# Side-chain replacements in a nanobody designed against Skp

The target was the bacterial molecular chaperone Skp: MKKMVLTAAAAIFATWSVGAFADHVGVVDMKAIFTSSPKVKEIKAQLEKQFDPQKEHLQKMAQALQLDVQNYQKNKTVMNKKELSDAQEKITKQEDAFREGQSQFQQDIFKAQNDQLQQFMESVKSAVAIVAKKDQLDLVIPSNDVLYTKDTMDITKAVLENLK

The starting binder was a 122-residue nanobody (VHH): QVQLVESGGGLVQPGGSLRLSCAASGFTFSYYRMTWVRQAPGKGPEWIADITPDGSTYRDDSTKGRFTISRDNAKNTLYLQMTSLKPEDTALYYCTATNPLLLDGYEGSGFRGPGTQVTVSS

Here is the predicted structure of the unmutated complex.
Amino acid sequence: MKKMVLTAAAAIFATWSVGAFADHVGVVDMKAIFTSSPKVKEIKAQLEKQFDPQKEHLQKMAQALQLDVQNYQKNKTVMNKKELSDAQEKITKQEDAFREGQSQFQQDIFKAQNDQLQQFMESVKSAVAIVAKKDQLDLVIPSNDVLYTKDTMDITKAVLENLK
Amino acid sequence: QVQLVESGGGLVQPGGSLRLSCAASGFTFSYYRMTWVRQAPGKGPEWIADITPDGSTYRDDSTKGRFTISRDNAKNTLYLQMTSLKPEDTALYYCTATNPLLLDGYEGSGFRGPGTQVTVSS
């Protein structure tokens, strides 16, 4: 009687203790998400394809400007007033066009990178939600400043597998 | 339009302190790695400190213990707390923003501000 009562009470008490006080926490290494995700590789390739023509165009503008400056430096002592004024005006217009082109390139690529980063982070949040639901996690935190975690709490691989 | 605007520089005596700010706009600040860089006259740029989106910090050893990088994502602002300032800290200080999707061969495409001058002199 006492032995069977203690066994039944212990089982009931153990079941309650586990269910009532357990919080399930997952940990994600965000550095690994960015370095190992095939999706990040695809995004970088897409951005490169989109912006390489504009990068090449700016490089050609810089080369043309450099050549015109070199020709001016070489020939300025034998130029008349009109030739000096015309060369200086051309170089000034080229400098202004290059500066404007650089500024536009910086804005365009930075905006495109920002848009892609926002979309990628939404994908990460969705992948985390899928893994958290499957594993019955109550909370997922980044691994930053975590001194210790069990391997079973680290869901980084599972999150990576759910990123496309 | 993307902007980074530094402030808080000035003239300070050796041993003094300054707090630099970098106000960001036109992008999702909380997703970006932020960096403080300084450049003294006639010298190349010198990296000082990084802070990741989640707040992890990385600092150059030469200023470790004197300079503290921090961020306030709600205010889109990056900070550099400088203490025990020395004449060799005299430089133009500017912030940069690095997207974790930064392309190889586009390292110069990171955005930077115009900077704020720090002068440490008696």
């Amino acid at each position: 009687m006492k032995k069977m009562v203690l066994t039944a009470a212990a089982a009931i008490f153990a079941t309650w203790s586990v269910g009532a006080f357990a919080d399930h926490v997952g940990v994600v290494d965000m550095k690994a998400i960015f370095t190992s995700s095939p999706k990040v590789k695809e995004i970088k390739a897409q951005l490169e394809k989109q912006f390489d023509p504009q990068k090449e165009h700016l490089q050609k503008m810089a080369q043309a400007l450099q050549l015109d400056v070199q020709n001016y430096q070489k020939n300025k002592t034998v130029m008349n007033k009109k030739e000096l004024s015309d060369a200086q005006e051309k170089i000034t217009k080229q400098e202004d066009a290059f500066r404007e082109g650089q500024s536009q390139f910086q804005q365009d690529i930075f905006k495109a990178q920002n848009d892609q980063l926002q979309q990628f982070m939404e994908s990460v949040k969705s992948a985390v939600a899928i893994v958290a639901k499957k594993d019955q996690l109550d909370l997922v935190i980044p691994s930053n400043d975590v001194l210790y975690t069990k391997d079973t709490m680290d869901i980084t691989k599972a999150v990576l597998e759910n990123l496309k | 339009q993307v902007q980074l605007v530094e402030s808080g520089g000035g003239l300070v005596q050796p041993g003094g302190s300054l707090r630099l700010s970098c106000a960001a706009s036109g992008f999702t600040f909380s997703y970006y790695r932020m960096t403080w860089v300084r450049q003294a006259p006639g010298k190349g740029p010198e990296w000082i400190a990084d802070i990741t989106p989640d707040g992890s910090t990385y600092r150059d050893d030469s200023t470790k213990g004197r300079f503290t990088i921090s961020r306030d994502n709600a205010k889109n602002t990056l900070y550099l707390q400088m203490t025990s300032l020395k004449p060799e800290d005299t430089a133009l200080y500017y912030c940069t923003a690095t997207n974790p999707l930064l392309l190889d061969g586009y390292e110069g495409s990171g955005f930077r501000g115009p900077g704020t001058q720090v002068t440490v002199s008696s």

The site was mostly helical, formed by Skp residues from F34 to K55 and from Q102 to M121, plus N144 in a loop. Numbering is sequential along each chain, with no antibody scheme, and target residues are always marked as Skp's.

All structures and outcomes here were computed, so they describe predicted interface quality with no experiment behind them. Each variant was built on the best design up to that point, called the current lead, and compared with it.

## Variant 1: Y32→F

In CDR1, Y32 lay against Skp F110, N114 and L117 and hydrogen-bonded to that asparagine. With phenylalanine there, the design ranked lower than the start. The ring kept the same neighbours but lost the hydrogen bond, suggesting that the hydroxyl helped an aromatic ring fit beside the target's polar amide.

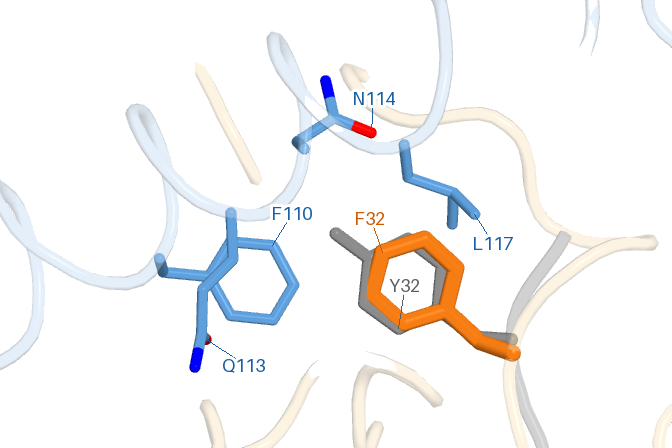
Y32→F, with the old side chain in gray, the new one in orange, and Skp F110, Q113, N114 and L117 in blue. Each close-up shows one of several predicted models, with close polar atoms joined by dashes; some don't hold up in repeat predictions, and the text doesn't count them.

## Variant 2: N99→Q and F111→E

Both replacements were in CDR3. N99 touched Skp Q113 and L117 and hydrogen-bonded to the glutamine's backbone, while F111 rested on Skp F110. Predicted binding was weaker.

Q99 contacted Skp F110 and bonded to Skp Q113, and E111 still reached Skp F110. The L101 backbone gained a bond to Skp Q113, but V2 and T28 lost their backbone bonds to Skp Q107 and N114. A longer side chain or a new charge beside an aromatic ring may have shifted the binder, though neither was tested alone.

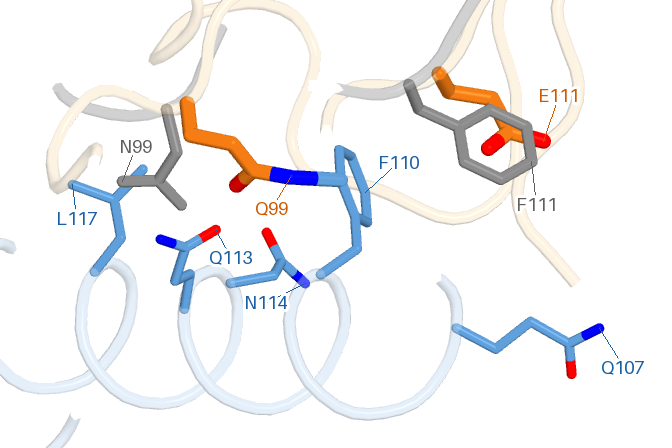
N99→Q and F111→E with Skp Q107, F110, Q113, N114 and L117.

## Variant 3: Y32→F and G55→E

This variant removed the Y32 hydroxyl that bonded to Skp N114 and also replaced G55, a CDR2 residue with no stable target contact. It was inferior by the score. The complex could not be modelled reliably, so no contacts were available to explain the result.

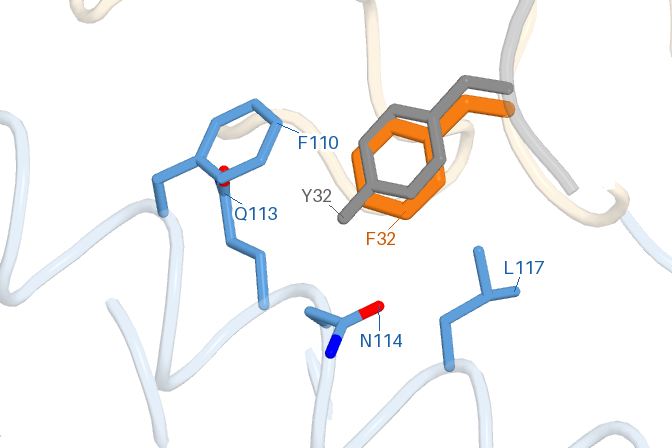
Y32→F beside Skp F110, Q113, N114 and L117.

## Variant 4: Y31→I

Y31 in CDR1 lay across Skp L117, Q118 and M121. Predicted affinity fell with isoleucine in its place. No trustworthy binding geometry emerged, so it is only a guess that the shorter, branched side chain covered this stretch of helix less well than a broad ring.

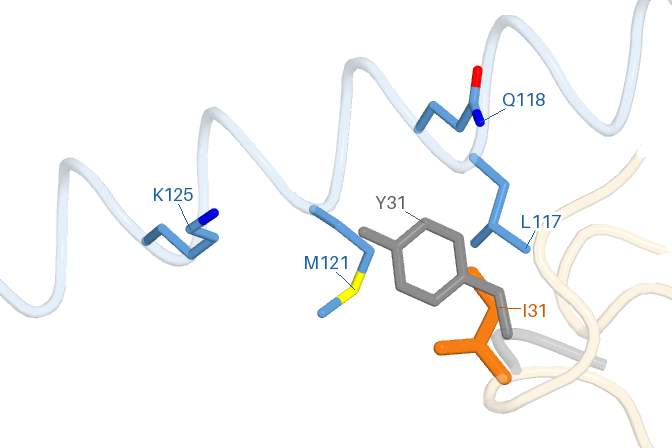
Y31→I with Skp L117, Q118, M121 and K125.

## Variant 5: T28→V and S56→D

T28 in CDR1 hydrogen-bonded to Skp N114 and Q118, and S56 in CDR2 to Skp N144. The pair ranked about level with the start, which remained the current lead.

V28 touched Skp Q118 without those bonds, and D56 had no lasting contact. V2 also lost its bond to Skp Q107. These polar interactions apparently added little net benefit, as often happens when water can satisfy the same groups.

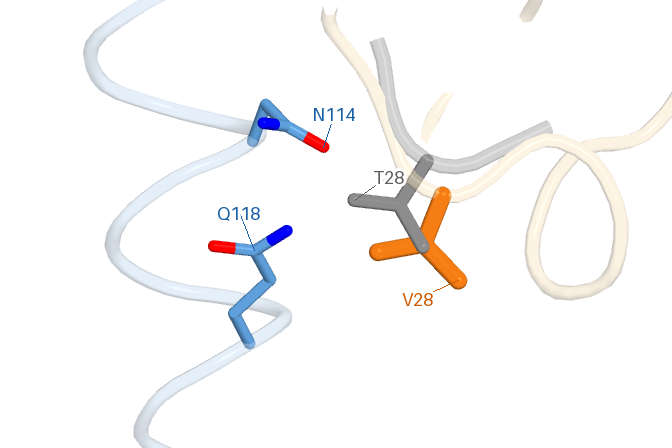
T28→V next to Skp N114 and Q118.

## Variant 6: N99→S

N99, the CDR3 residue that touched Skp L117 and bonded to the backbone of Skp Q113, was shortened to serine. The variant ranked far higher and became the current lead.

S99 simply rested against Skp Q113, and the L101 backbone gained a hydrogen bond to that glutamine. A smaller side chain probably let the loop settle more comfortably against the helix. The L101 bond had also appeared in the lower-ranked variant 2, so it did not guarantee a gain.

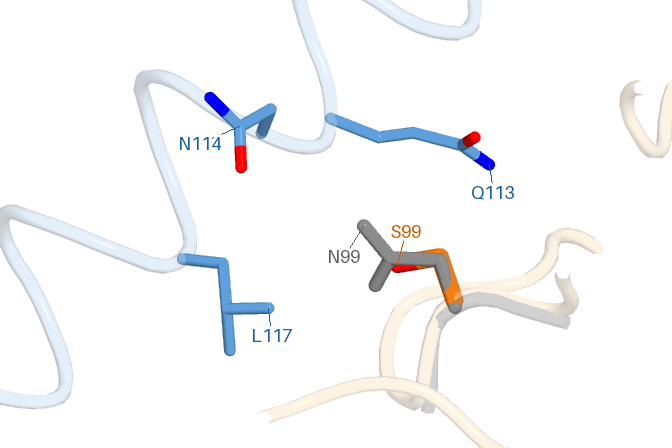
N99→S with Skp Q113, N114 and L117.

## Variant 7: Y32→F

With S99 in place, Y32 still touched Skp F110, N114 and L117 and bonded to the asparagine. Replacing it with phenylalanine was predicted to weaken binding. F32 kept the ring contacts, but both the hydroxyl's bond and the L101 backbone bond to Skp Q113 disappeared. As in variant 1, a ring here seemed to need its polar tip.

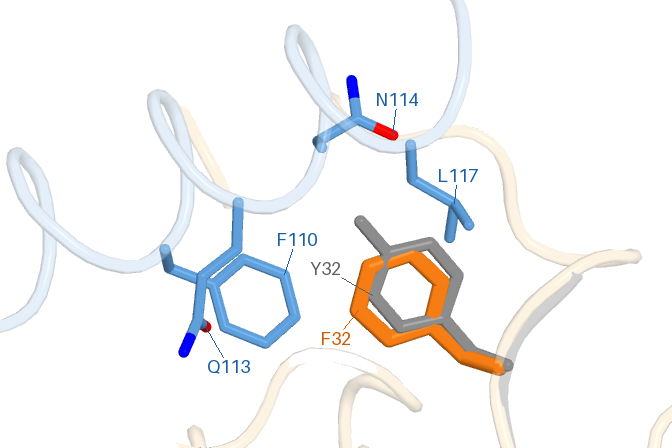
Y32→F among Skp F110, Q113, N114 and L117.

## Variant 8: Y32→V and S109→P

Valine removed the whole Y32 ring from its place against Skp F110, N114 and L117. Proline replaced S109 in CDR3, which only grazed Skp Q106 and I109. Predicted affinity rose, and both replacements were carried forward.

V32 merely brushed Skp F110, and P109 had no consistent contact. The gains lay elsewhere: L101 reached further onto Skp Q113, Y106 met Skp E48, and F111 met Skp Q106. Less bulk at position 32 may have let CDR3 seat better, and proline may have stiffened the loop, but this variant could not separate the two.

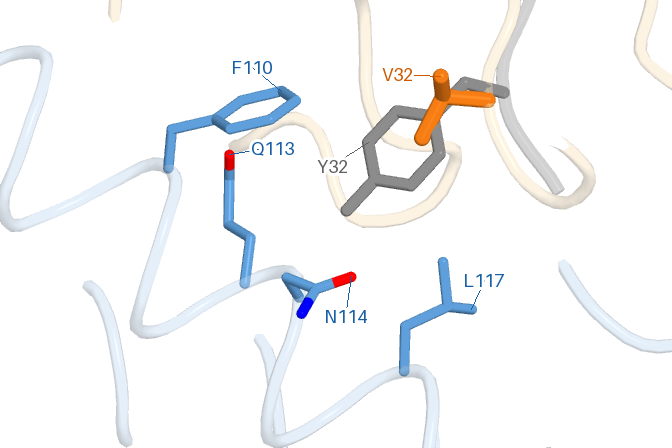
Y32→V with Skp F110, Q113, N114 and L117.

## Variant 9: V32→Y

V32, in only light contact with Skp F110, was returned to tyrosine while P109 stayed. The result was inferior to the current lead by the score.

Y32 recovered its old contacts and its bond to Skp N114. However, T28 lost a bond to that residue, V2 lost its bond to Skp Q107, and L101 lost its packing against Skp Q113. Valine itself was therefore favoured in this background, probably because the ring made its contacts at its neighbours' expense.

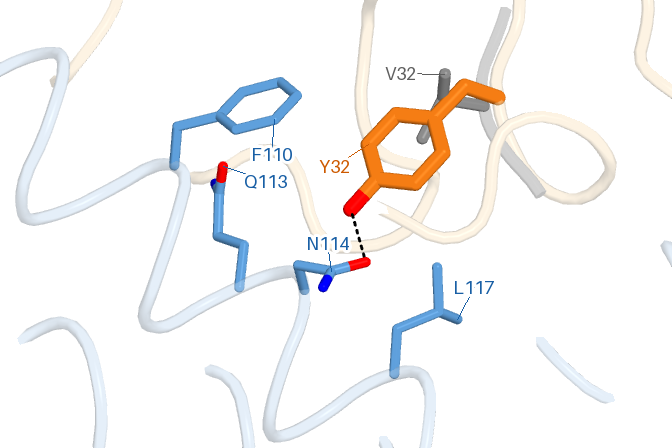
V32→Y with Skp F110, Q113, N114 and L117.

## Variant 10: T28→L and V32→Y

Within CDR1, leucine replaced T28, a hydrogen-bond partner of Skp N114 and Q118, and tyrosine replaced V32 at the edge of Skp F110. Predicted binding was about unchanged, and the current lead stayed.

L28 kept the backbone bond to Skp N114 and lay against Skp L117 and Q118. Y32 and the G26 backbone also bonded to Skp N114. Since V32→Y alone had ranked lower, leucine seemed to offset its cost, perhaps through added nonpolar contact.

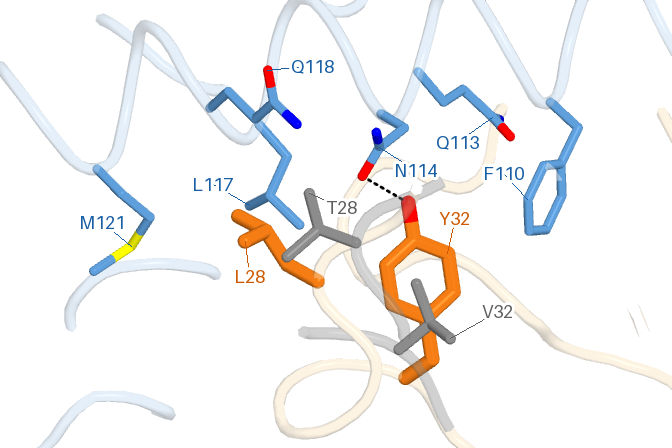
T28→L and V32→Y with Skp F110, N114, L117 and Q118.

## Variant 11: V32→Y and L102→Y

Here the replacement of V32, which skimmed Skp F110, was paired with one at L102, a CDR3 residue whose backbone bonded to Skp K44. The variant ranked alongside the current lead and was not kept.

Y32 touched Skp F110 and L117 and bonded to Skp N114, while Y102 made only glancing contact with Skp K44 and Q113. Comparison with variant 9 suggested that Y102 compensated for Y32, although the contacts did not show how.

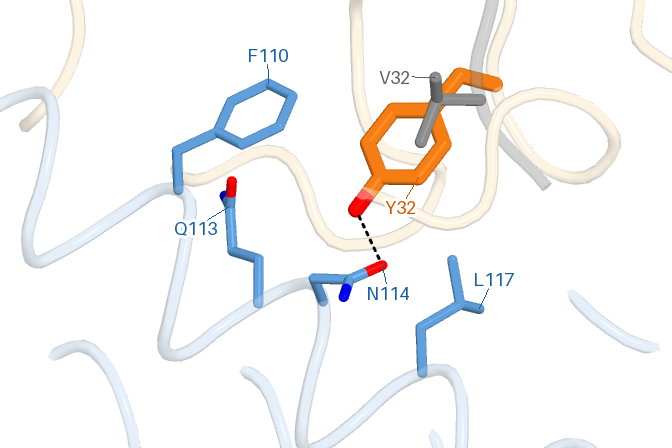
V32→Y near Skp F110, Q113, N114 and L117.

## Variant 12: T28→L and L102→Y

With V32 retained, this variant replaced T28, bonded to Skp N114 and Q118, and L102, bonded through its backbone to Skp K44. It was superior by the score and became the current lead.

Both positions kept their backbone bonds, and L28 settled against Skp L117 and Q118. G26 gained a backbone bond to Skp N114, V32 made fuller contact with Skp F110, and V2 traded its bond to Skp Q107 for contact with Skp K111. Variants 10 and 11 suggested that each replacement contributed. Leucine plausibly suited the nonpolar surface at Skp L117, while the role of Y102 remained unclear.

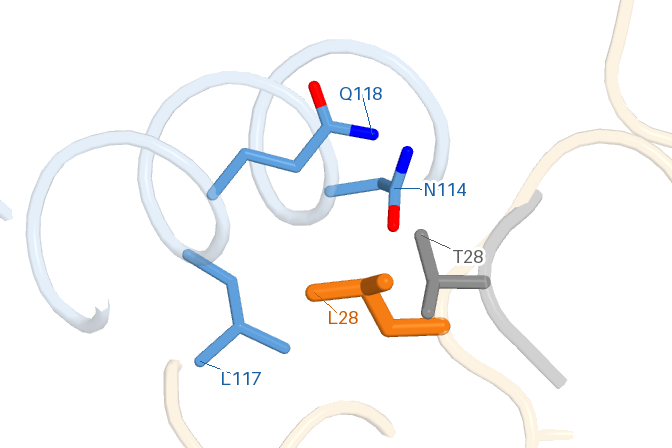
T28→L with Skp N114, L117 and Q118.

## Variant 13: Y106→F

Y106 in CDR3 sat among Skp E48, F51, D52 and K55, with a side-chain hydrogen bond to the aspartate. Removing its hydroxyl left predicted affinity about the same, and tyrosine was retained.

F106 kept those neighbours and the backbone bond to Skp Q106, and it added contact with Skp I109. Unlike at position 32, the hydroxyl appeared dispensable, or the extra nonpolar contact made up for it.

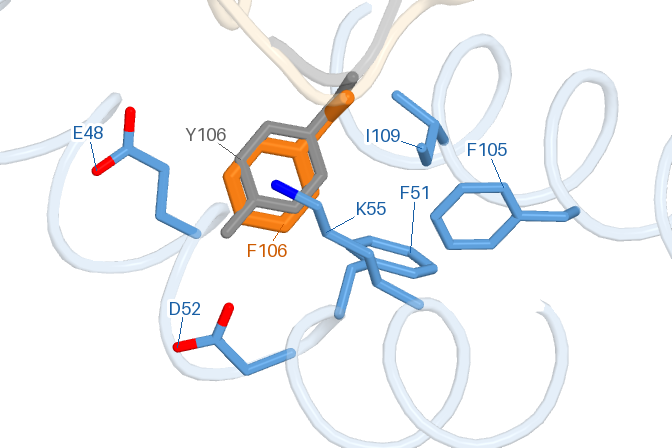
Y106→F with Skp E48, F51, D52, K55, F105 and I109.

## Variant 14: F111→M

F111 in CDR3 leaned on Skp Q107 and F110. Methionine ranked about equally, leaving the current lead in place. M111 reached the same residues, although contacts lapsed between V2 and Skp K111 and between P109 and Skp Q102. A flexible nonpolar chain could apparently stand in for the ring.

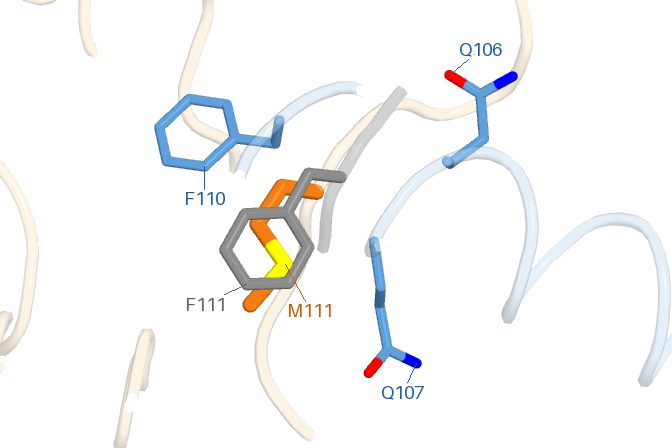
F111→M with Skp Q106, Q107 and F110.

## Variant 15: Y102→H and Y106→R

Two CDR3 tyrosines were replaced: Y102, whose backbone bonded to Skp K44, and Y106, which touched Skp E48, F51, D52 and K55. Predicted binding hardly moved, and neither replacement was adopted.

H102 only brushed Skp K44 and Q113. R106 formed a salt bridge with Skp E48 and a backbone bond to Skp K55, while G105 lost its own bond to that lysine. Charge pairing on this partly acidic surface may have balanced the lost ring contacts.

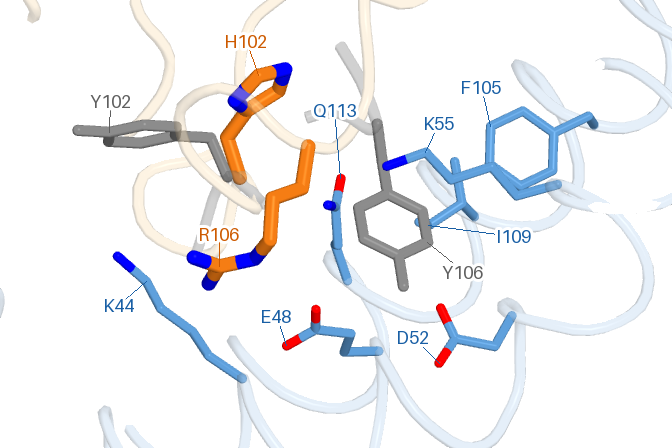
Y102→H and Y106→R with Skp K44, E48, D52, K55 and Q113.

## Variant 16: F111→Q

F111, against Skp Q107 and F110, was exchanged for polar glutamine. The variant was comparable by the score, so the current lead held. Q111 contacted only Skp F110, and several contacts elsewhere dropped out, including Y31 with Skp L117 and V32 with Skp F110. The position seemed to tolerate a neutral polar chain, perhaps because its methylene groups could still meet the target's ring.

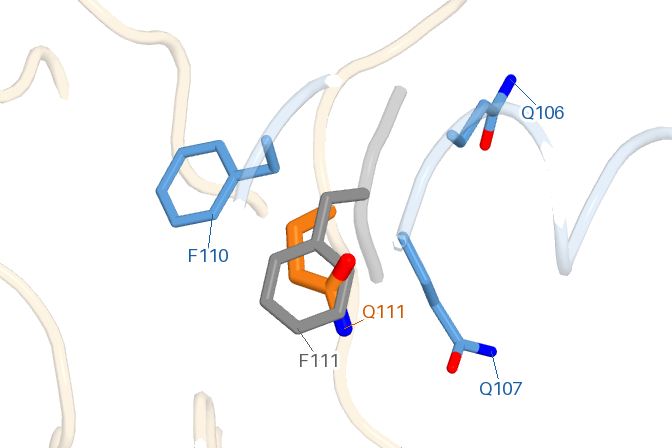
F111→Q beside Skp Q106, Q107 and F110.

## Variant 17: P100→W

P100 in CDR3 nestled against Skp F34 and L117. With tryptophan there, predicted binding was far weaker.

W100 touched the same residues and added a hydrogen bond to the backbone of Skp Q113. Neighbouring residues gained contacts too, but L101 lost its packing against Skp V40 and Q113, and D54 left Skp N144. The large indole probably displaced the loop, and losing proline's backbone constraint may have added to the cost.

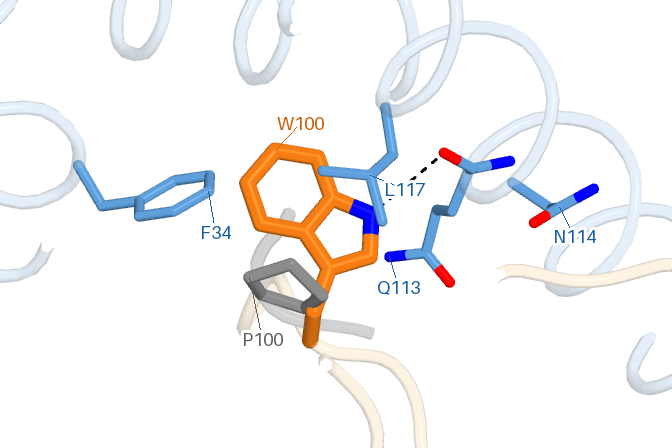
P100→W with Skp F34, Q113, N114 and L117.

## Variant 18: L101→F and F111→M

In CDR3, L101 touched Skp V40, Q113, Q116 and L117, and F111 touched Skp Q107 and F110. Replacing both made little difference to the ranking, and the current lead was kept.

F101 preserved leucine's contacts and extended to Skp F34, I43 and F120, while M111 kept those of the original ring. Y106 lost its backbone bond to Skp Q106. Since F111→M alone had been neutral, this hydrophobic patch seemed to accept a larger residue at 101 without rewarding it.

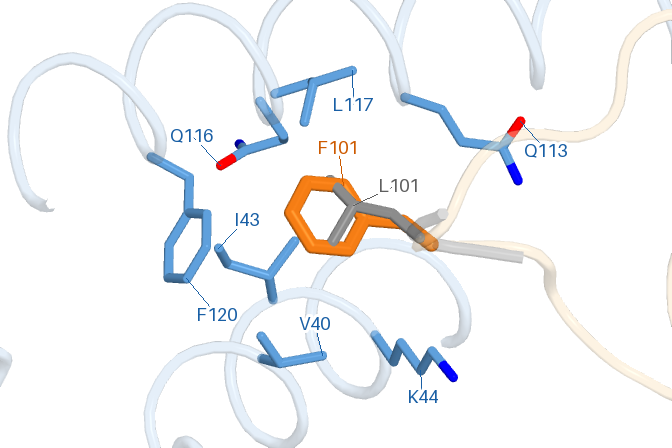
L101→F with Skp V40, I43, Q113, Q116, L117 and F120.

## The overall best design

Variant 12 was the best of the series: QVQLVESGGGLVQPGGSLRLSCAASGFLFSYVRMTWVRQAPGKGPEWIADITPDGSTYRDDSTKGRFTISRDNAKNTLYLQMTSLKPEDTALYYCTATSPLYLDGYEGPGFRGPGTQVTVSS

It carried T28→L, Y32→V, N99→S, L102→Y and S109→P, ranked far higher than the start, and had a confidently predicted interface.

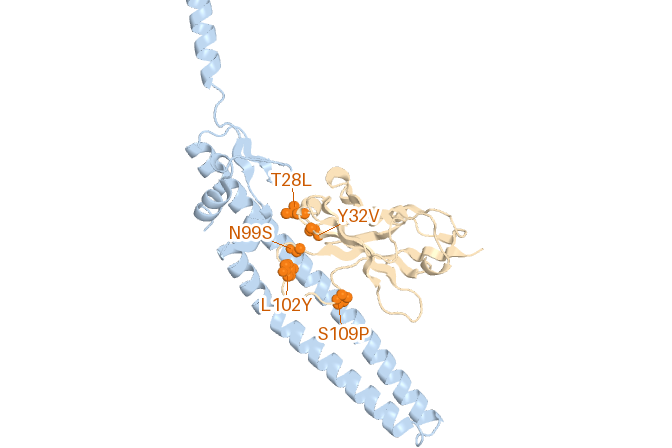
The whole final complex, with Skp in pale blue, the nanobody in pale orange, and the side chains that differ from the start as orange spheres.

## What Skp wants from a binder

The predictions favoured nonpolar side chains over Skp F34, V40, F110 and L117, supported by hydrogen bonds from the binder's backbone to Skp K44, K55, Q113 and N114. In CDR3, that meant a small serine at 99, proline at 100, and leucine or phenylalanine at 101, with L103 and Y106 covering Skp K44 to K55. In CDR1, it meant leucine at 28, tyrosine at 31 and a compact valine at 32. Y102 appeared helpful for unclear reasons, and P109 was never tested alone.

Two binder positions were permissive. Position 106 accepted phenylalanine or, alongside H102, arginine, and position 111 accepted methionine or glutamine.

The predictions argued most strongly against tryptophan at 100, and also against isoleucine at 31, Q99 combined with E111, and a ring at 32, particularly one without a hydroxyl. Overall, they favoured side chains that appeared to let the surrounding loops fit, even when those side chains touched less of Skp themselves.